Client: My target is the UPF0102 protein lpg2994 from Pseudomonadota: MTQEKGKFAEQLALNYLKENGLALVMQNYHCRLGEIDLIMREGSYLVFVEVRSRSNMNFGGGLASITYEKKQKIIKATSHYMIKYRIQDKFPIRFDVISIDGKSNKITWLKNAFDAGC

My starting nanobody is: EVQLVESGGGLVQPGGSLRLSCAASGFSKYDIDNIGWVRRAPGKGEELVARINTLFGITSYADSVKGRFTISADISKNTAYLQMNSLRVEDTAVYYCAKIDVIGSPDNYRFAYWGQGTLVTVSS

Structure prediction before any mutation:
């Protein structure tokens, strides 16, 4: 599995979301606490998107769901992003997952895949 | 089809004003939220003169135009604007509007889509 496959999957997800009316805010946000693949806007919402390819993760055996630990990293990175850009509490937020089949490139878009609240 | 169309260029005397418009079509209306104005003068490279992100209330300007140029956007009209005041001969250039995609941080970006440009000539 290479960086090129991860970048390809992310570009497929970005194109798919744009075709569905979402606008890119920022791609590949990184901080010490975690990372966010895509930050999109849909209506008034900021949408934080995790992109997954089923062929990337053999330990999960094709599962579309995200581990608790990965969710926590995404939530922490999201909080860091919002504080850094001074937008805490200014937008409703949502966490989505784009799952891409590595063989067929079929996209499954899971809106509201998890909550920031425990 | 994604399309950015600039207008408002022309010939103006030093000290004069022009207002450039950038109309977008084929985008989500929120794509006009992150727009830059880039100019190219003969014999010089490209210069990002103004940038707006209306989602975060952020504008920025090149030092060469600060205080003279103002960028704005009207999301309802899917249009961005560049108000250029106190024009100087060195502002003569082709002005392009461009959609900005941000990667990792605001200072690391790419221009995803470009307009065709509009010529601004400042001379006596």
């Amino acid at each position: 599995m290479t960086q090129e496959k991860g970048k390809f999957a992310e570009q497929l997800a970005l194109n798919y979301l744009k075709e569905n009316g979402l606008a890119l805010v920022m791609q590949n946000y990184h901080c010490r606490l975690g990372e966010i693949d895509l930050i999109m806007r849909e209506g008034s919402y900021l949408v934080f998107v995790e992109v997954r390819s089923r062929s990337n993760m053999n330990f999960g055996g094709g599962l579309a769901s995200i581990t608790y630990e990965k969710k926590q990293k995404i939530i922490k990175a999201t909080s860091h992003y919002m504080i850094k850009y001074r937008i805490q509490d200014k937008f409703p937020i949502r966490f989505d997952v784009i799952s891409i089949d590595g063989k067929s490139n079929k996209i499954t878009w899971l809106k509201n895949a998890f909550d920031a609240g425990c | 089809e994604v399309q950015l169309v600039e207008s408002g260029g022309g010939l103006v005397q030093p000290g004069g004003s022009l207002r450039l418009s950038c109309a977008a079509s084929g985008f989500s209306k929120y794509d006009i939220d992150n727009i830059g104005w880039v100019r190219r003068a003969p014999g010089k490279g490209e210069e990002l003169v103004a940038r707006i992100n209306t989602l975060f209330g952020i504008t920025s300007y090149a030092d060469s135009v600060k205080g003279r140029f103002t960028i704005s956007a009207d999301i309802s009209k899917n249009t961005a604007y560049l108000q250029m005041n106190s024009l100087r001969v060195e502002d003569t250039a082709v002005y392009y509007c461009a959609k900005i995609d941000v990667i990792g941080s605001p200072d690391n970006y790419r221009f995803a889509y470009w307009g065709q440009g509009t010529l601004v000539t400042v001379s006596s």

Consultant: The structures and outcomes discussed here are all computed predictions, not measurements.

Client: Numbering sequentially along each chain, how do you rate binder mutations N34->T/P106->A: helpful, harmful or neutral?

Consultant: Harmful, by prediction. The binder's P106, in CDR3, rests against target Y85, while N34 in CDR1 has no lasting contact. The variant has no reliable bound pose. Losing the proline ring may matter, but the two mutations cannot be separated. The starting design remains the template, meaning the best design so far.

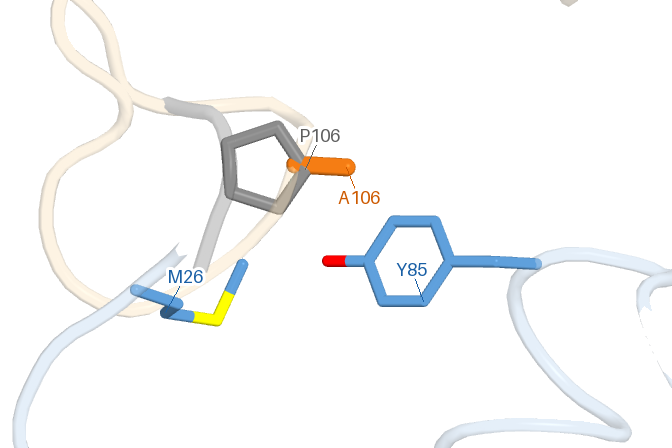
Binder P106->A, with the old side chain gray, the new one orange, and target M26 and Y85 blue. Here and below, any dashes link polar atoms that lie close in one sampled model; a bond that most other predictions lack is treated as absent in the text.

Client: How should D33->E/F56->I rank against the template?

Consultant: Far below it in predicted binding. In the template, CDR1's D33 forms a salt bridge with target R41, and CDR2's F56 lies against target V25, Y81 and I87. Both mutations keep the general chemistry while changing shape, but the variant's placement is uncertain, and this pair alone cannot show which is responsible.

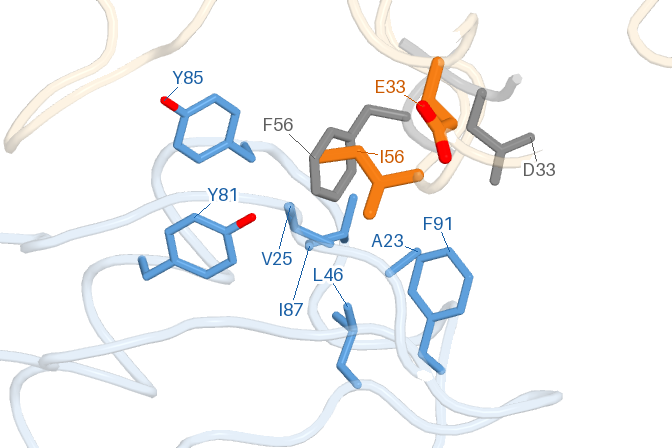
Binder D33->E/F56->I, with target residues including V25, Y81 and I87.

Client: Would S105->W bind better or worse than the template?

Consultant: Much worse, the predictions say. S105 in CDR3 only grazes target M26 and Y85, and no convincing complex emerges with tryptophan. Serine may suit the local loop shape, though such light contacts do not explain so large a loss.

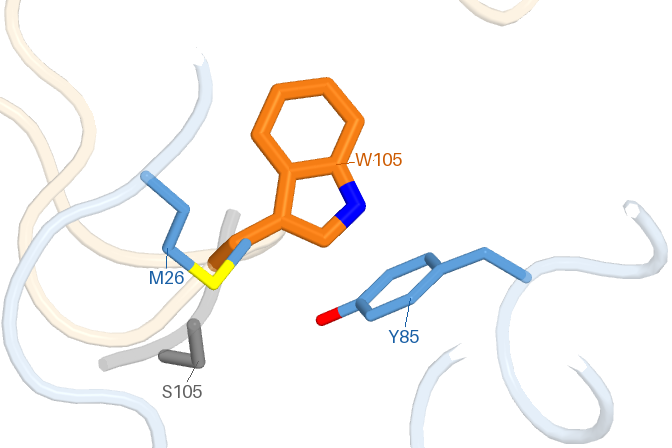
Binder S105->W overlaid on the template's pose, beside target M26 and Y85.

Client: Does D33->L bind more tightly than the template?

Consultant: No, it is predicted to bind less tightly. Leucine is roughly the size of aspartate but has no charge to pair with target R41. The variant cannot be placed reliably, and the missing salt bridge is a plausible cause.

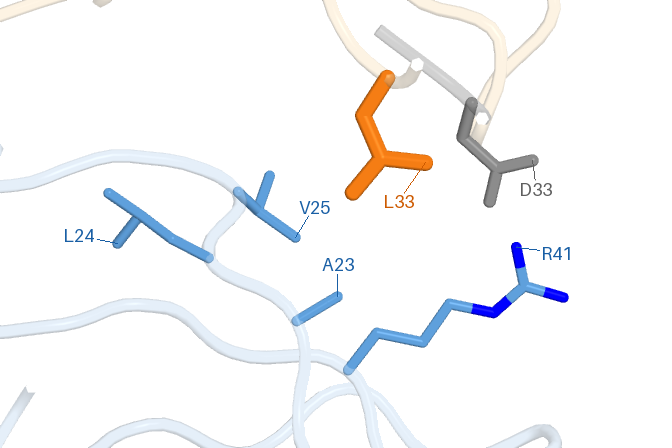
Binder D33->L, with target A23, L24, V25 and R41.

Client: Would ordering D33->F/V102->P give me a better binder?

Consultant: No, a worse one is expected, with no clear pose. V102 in CDR3 touches target M26 and makes a backbone-to-backbone hydrogen bond with target Q27. Proline restricts the backbone and lacks an amide hydrogen, while phenylalanine removes the charge facing target R41. Either could contribute.

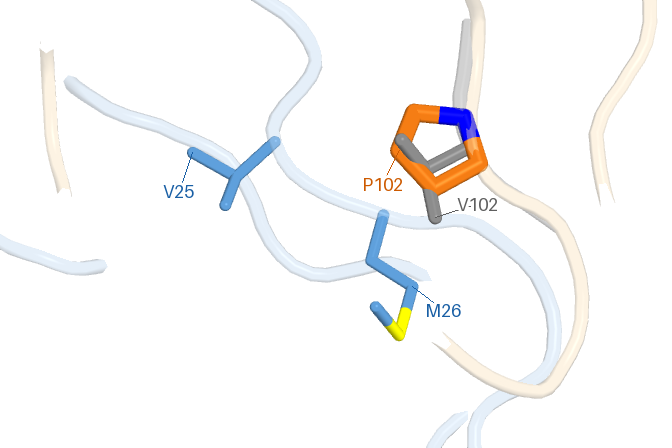
Binder V102->P, with target V25 and M26.

Client: Is S28->H likely to strengthen binding?

Consultant: No, it is predicted to weaken it. S28 in CDR1 hydrogen-bonds to the backbone of G21 in a target loop. A histidine ring may be unable to match the geometry of that small hydroxyl, although the variant's pose is too uncertain to tell.

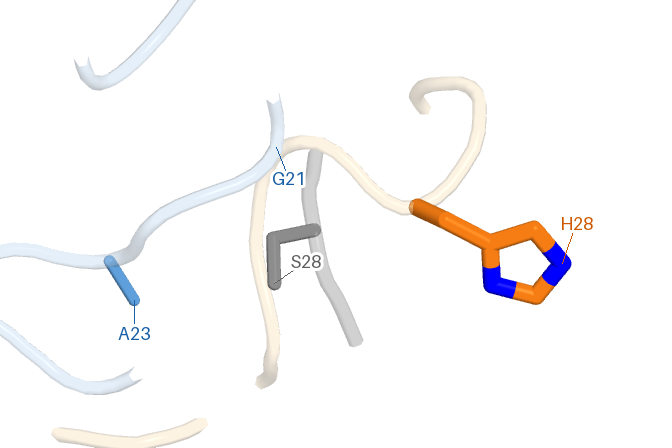
Binder S28->H overlaid on the template's pose, near target G21 and A23.

Client: Does F56->V help, hurt or make no difference?

Consultant: It hurts predicted binding and leaves the pose unresolved. Valine is still hydrophobic, but is probably too short to cover target V25, Y81 and I87 as the phenyl ring does. That suggests this patch needs size and shape as well as hydrophobicity.

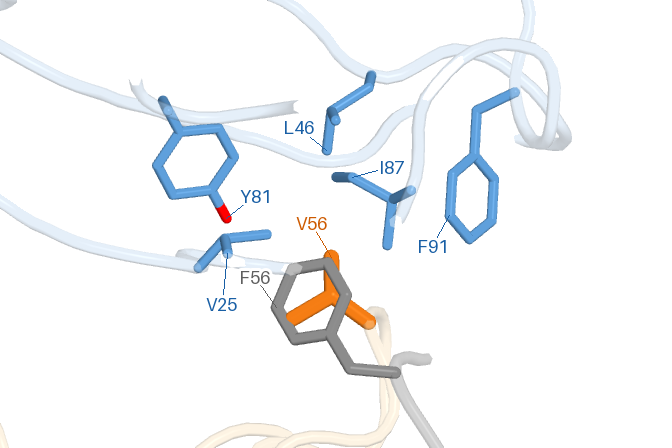
Binder F56->V, with target V25, L46, Y81, I87 and F91.

Client: Where does D101->F rank against the template?

Consultant: Far below it, as modelled. D101 in CDR3 forms a salt bridge with K18 on a target helix and leans on target L24. Phenylalanine removes the charge and adds bulk, both plausible reasons why no dependable pose appears.

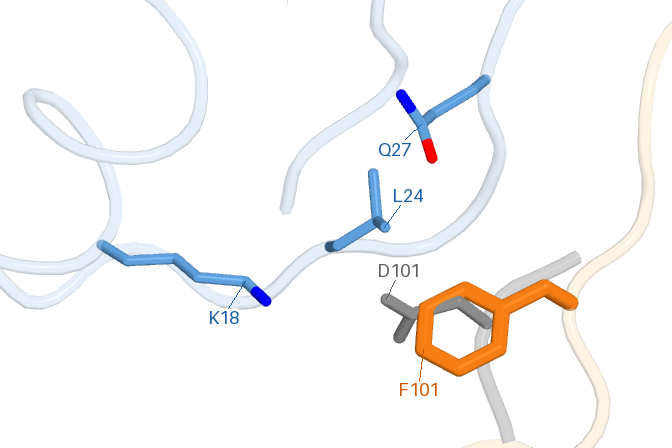
Binder D101->F, with target K18, L24 and Q27.

Client: Would D101->A bind better or worse?

Consultant: Worse in the predictions, again without a settled pose. Alanine is unlikely to crowd anything, so the loss points to the missing charge pair with target K18. The steeper fall with phenylalanine may reflect an added cost of bulk.

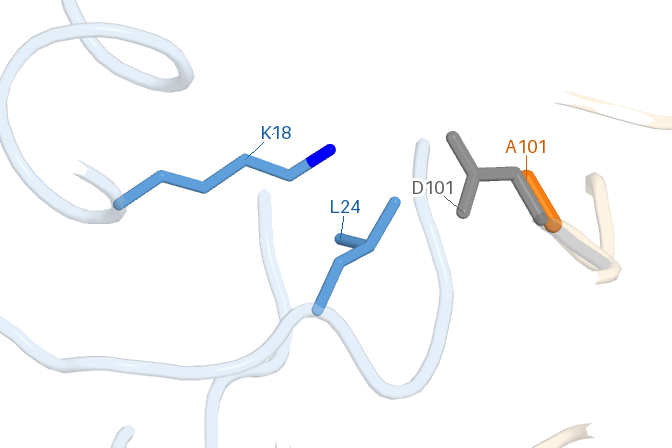
Binder D101->A overlaid on the template's pose, beside target K18 and L24.

Client: Does Y30->E tighten binding?

Consultant: No, computed binding is weaker. Y30 in CDR1 lies against target R41 and G43. An acid near arginine might sound attractive, but the variant has no trustworthy pose. The tyrosine's broad ring probably supplies packing that glutamate cannot replace.

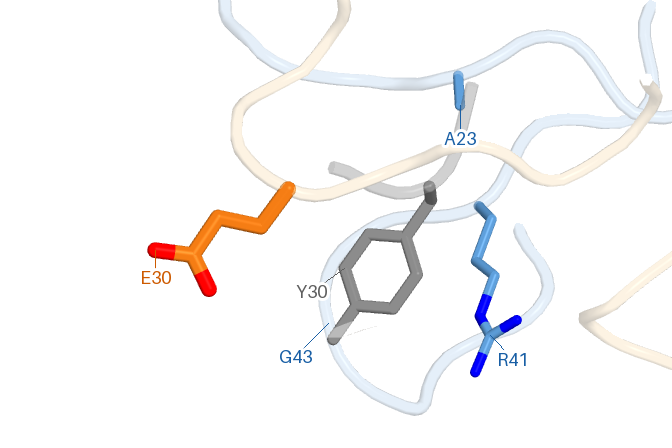
Binder Y30->E overlaid on the template's pose, with target A23, R41 and G43.

Client: Would I get a better binder by ordering S105->G?

Consultant: No, a far worse one is predicted, and its placement is unclear. Glycine gives up only serine's glancing contacts with target M26 and Y85. Since tryptophan also fares badly, crowding cannot be the whole story at this position. Glycine may make CDR3 too flexible.

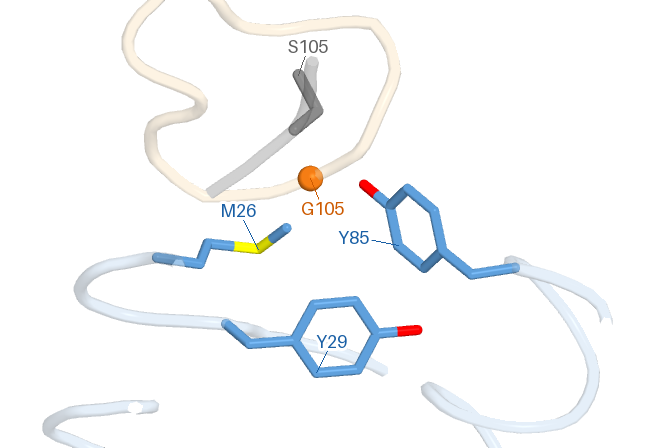
Binder S105->G, with target M26, Y29 and Y85.

Client: Is I103->S/S105->M likely to strengthen binding?

Consultant: No, it is expected to weaken it greatly. I103 in CDR3 just brushes target Q27 and N28, and the variant yields no credible complex. Neither mutation is isolated, but the result fits the other losses on replacing binder S105.

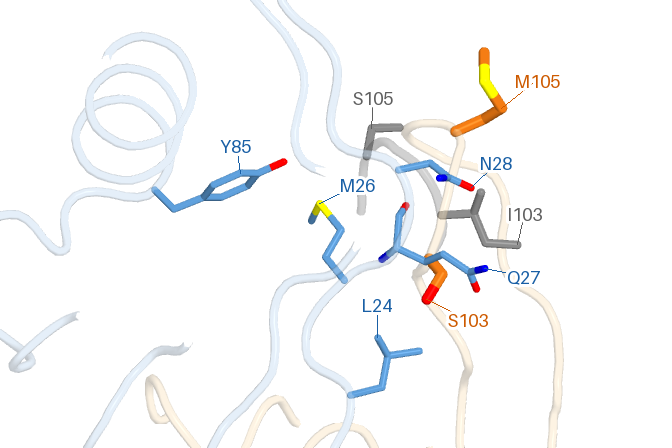
Binder I103->S/S105->M overlaid on the template's pose, with target residues including M26, Q27, N28 and Y85.

Client: How do you rate D33->N: helpful, harmful or neutral?

Consultant: Harmful to predicted binding. Asparagine keeps nearly the shape of aspartate and can still hydrogen-bond, yet the pose becomes uncertain. Together with the leucine variant, this suggests that target R41 needs a negatively charged partner.

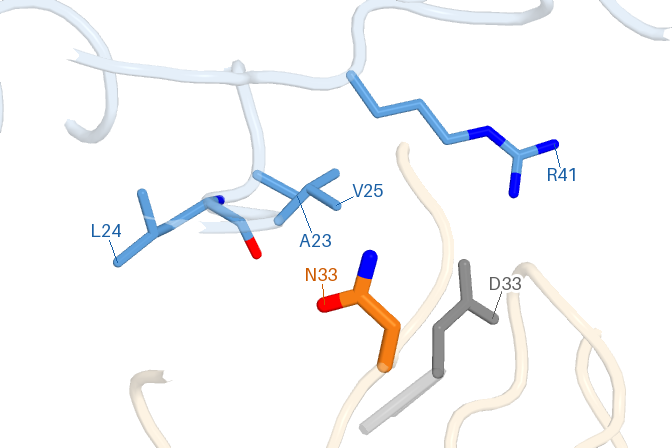
Binder D33->N, with target A23, L24, V25 and R41.

Client: How should D33->E alone rank against the template?

Consultant: Above it in predicted binding, so this variant becomes the template. Glutamate keeps the salt bridge with target R41, and its extra methylene may let the charges meet more comfortably. This also implicates F56->I, alone or in combination, in the earlier D33->E/F56->I loss.

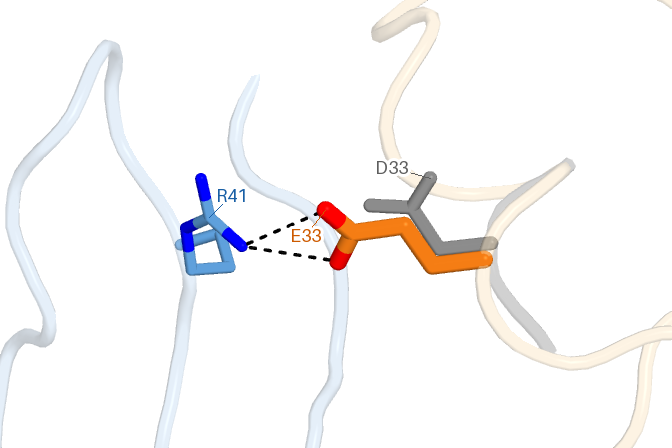
Binder D33->E, with target R41.

Client: Would V102->L bind better or worse than this template?

Consultant: Better, by prediction, and it joins E33 in the template. Like valine, leucine sits against target M26 and preserves the backbone hydrogen bond to target Q27. The partners are unchanged, so a snugger fit of the longer side chain against methionine is only an inference.

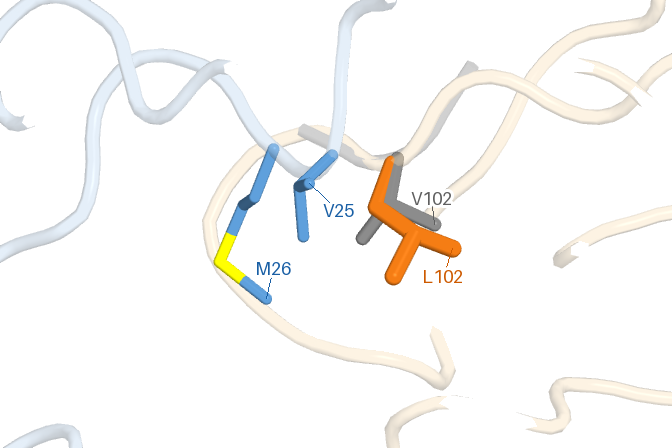
Binder V102->L, with target V25 and M26.

Client: Does R110->Y bind more tightly than the template?

Consultant: No, about as tightly in the predictions, so the template keeps R110. Either side chain at this CDR3 position hydrogen-bonds to target Q27. Elsewhere, binder I103 gains packing against Q27, while binder S28 loses its contact with target A23 and binder Y113 loses a hydrogen bond to target K18. These shifts may cancel out.

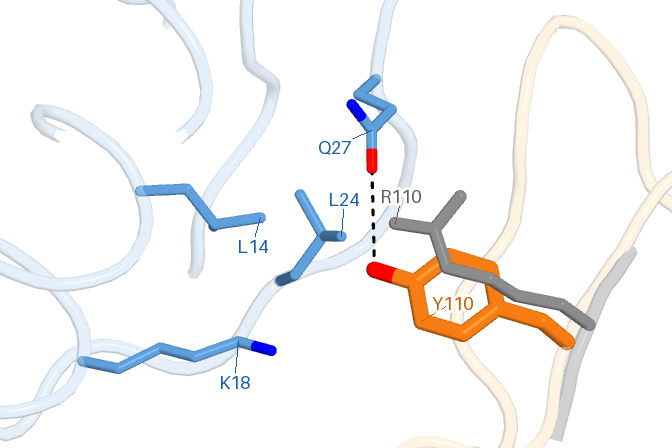
Binder R110->Y, with target L14, K18, L24 and Q27.

Client: Would ordering F56->N/G104->P improve on what I have?

Consultant: No, the predicted binder is much worse and lacks a well-defined pose. In the current template, F56 nestles against target M26, Y81, Y85 and I87, and G104 in CDR3 shares a backbone hydrogen bond with target Q27. Polar asparagine is a poor match for that patch, and proline could disrupt the backbone pairing. Their separate costs are unknown.

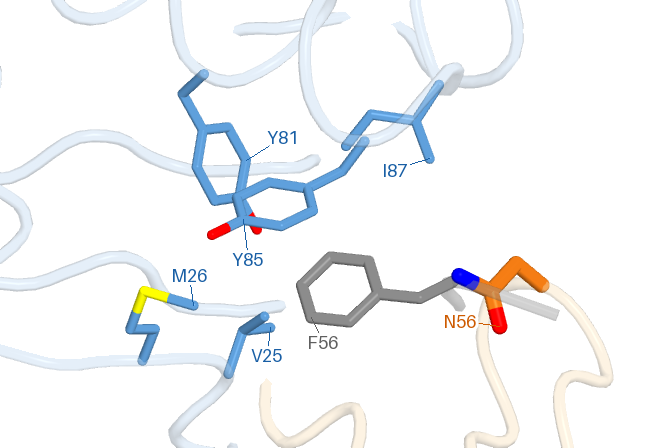
Binder F56->N overlaid on the template's pose, with target V25, M26, Y81, Y85 and I87.

Client: Is I58->S/R110->Y likely to strengthen binding?

Consultant: Yes, that is the prediction, and both mutations enter the template. Position 58 in CDR2 makes no persistent target contact as either residue. Y110 trades arginine's hydrogen bond for faint contacts with target L14, K18, L24 and Q27. Binder I103 again gains packing against Q27, and binder S28 loses it against target A23. Since R110->Y alone is neutral, I58->S or the combination seems responsible, but the contacts do not show how.

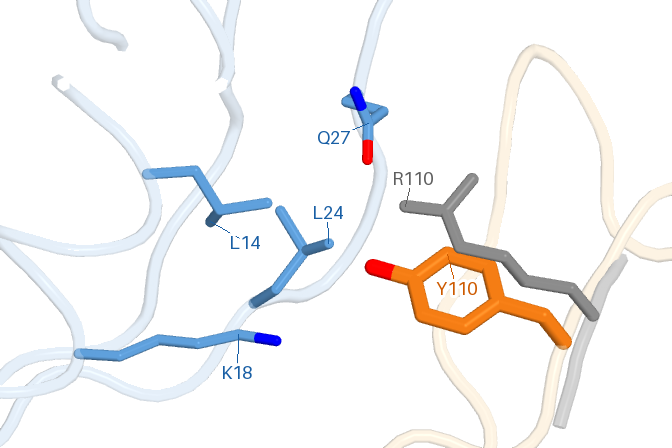
Binder R110->Y in the paired variant, with target L14, K18, L24 and Q27.

Client: Which design ranks best overall?

Consultant: The one carrying D33->E/I58->S/V102->L/R110->Y. It is predicted to bind far better than the starting design, with a confidently modelled interface: EVQLVESGGGLVQPGGSLRLSCAASGFSKYDIENIGWVRRAPGKGEELVARINTLFGSTSYADSVKGRFTISADISKNTAYLQMNSLRVEDTAVYYCAKIDLIGSPDNYYFAYWGQGTLVTVSS

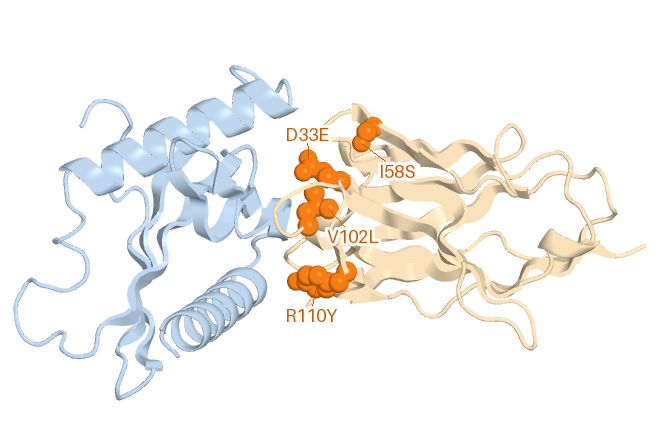
The whole final complex, with the target pale blue, the binder pale orange and the side chains of D33->E/I58->S/V102->L/R110->Y as orange spheres.

Client: What does this target want from a binder?

Consultant: The predictions favor acids facing its positive charges: binder position 33 opposite target R41, preferably glutamate, and aspartate at 101 opposite target K18. They also favor aromatic packing, with binder Y30 against target R41 and G43, and binder F56 against target M26, Y81 and Y85.

In CDR3, the favored arrangement pairs the backbones of L102 and G104 with Q27 on a target strand, with leucine preferred over valine against target M26. Binder I103 and P106 rest on target Q27 and Y85, respectively. The final interface also has binder F27 against target E19, N20 and G21, binder L55 against target V25, L46 and F91, and binder K99 hydrogen-bonded to the backbone of target L24, though no variant tests those positions.

On the binder, the predictions argue against neutralizing either acid, shrinking F56, or putting glutamate at 30 or histidine at 28. Prolines at 102 and 104 look risky, although each appears only alongside another mutation. They also favor keeping serine at 105: it hardly meets the target, yet both a larger and a smaller replacement rank far worse.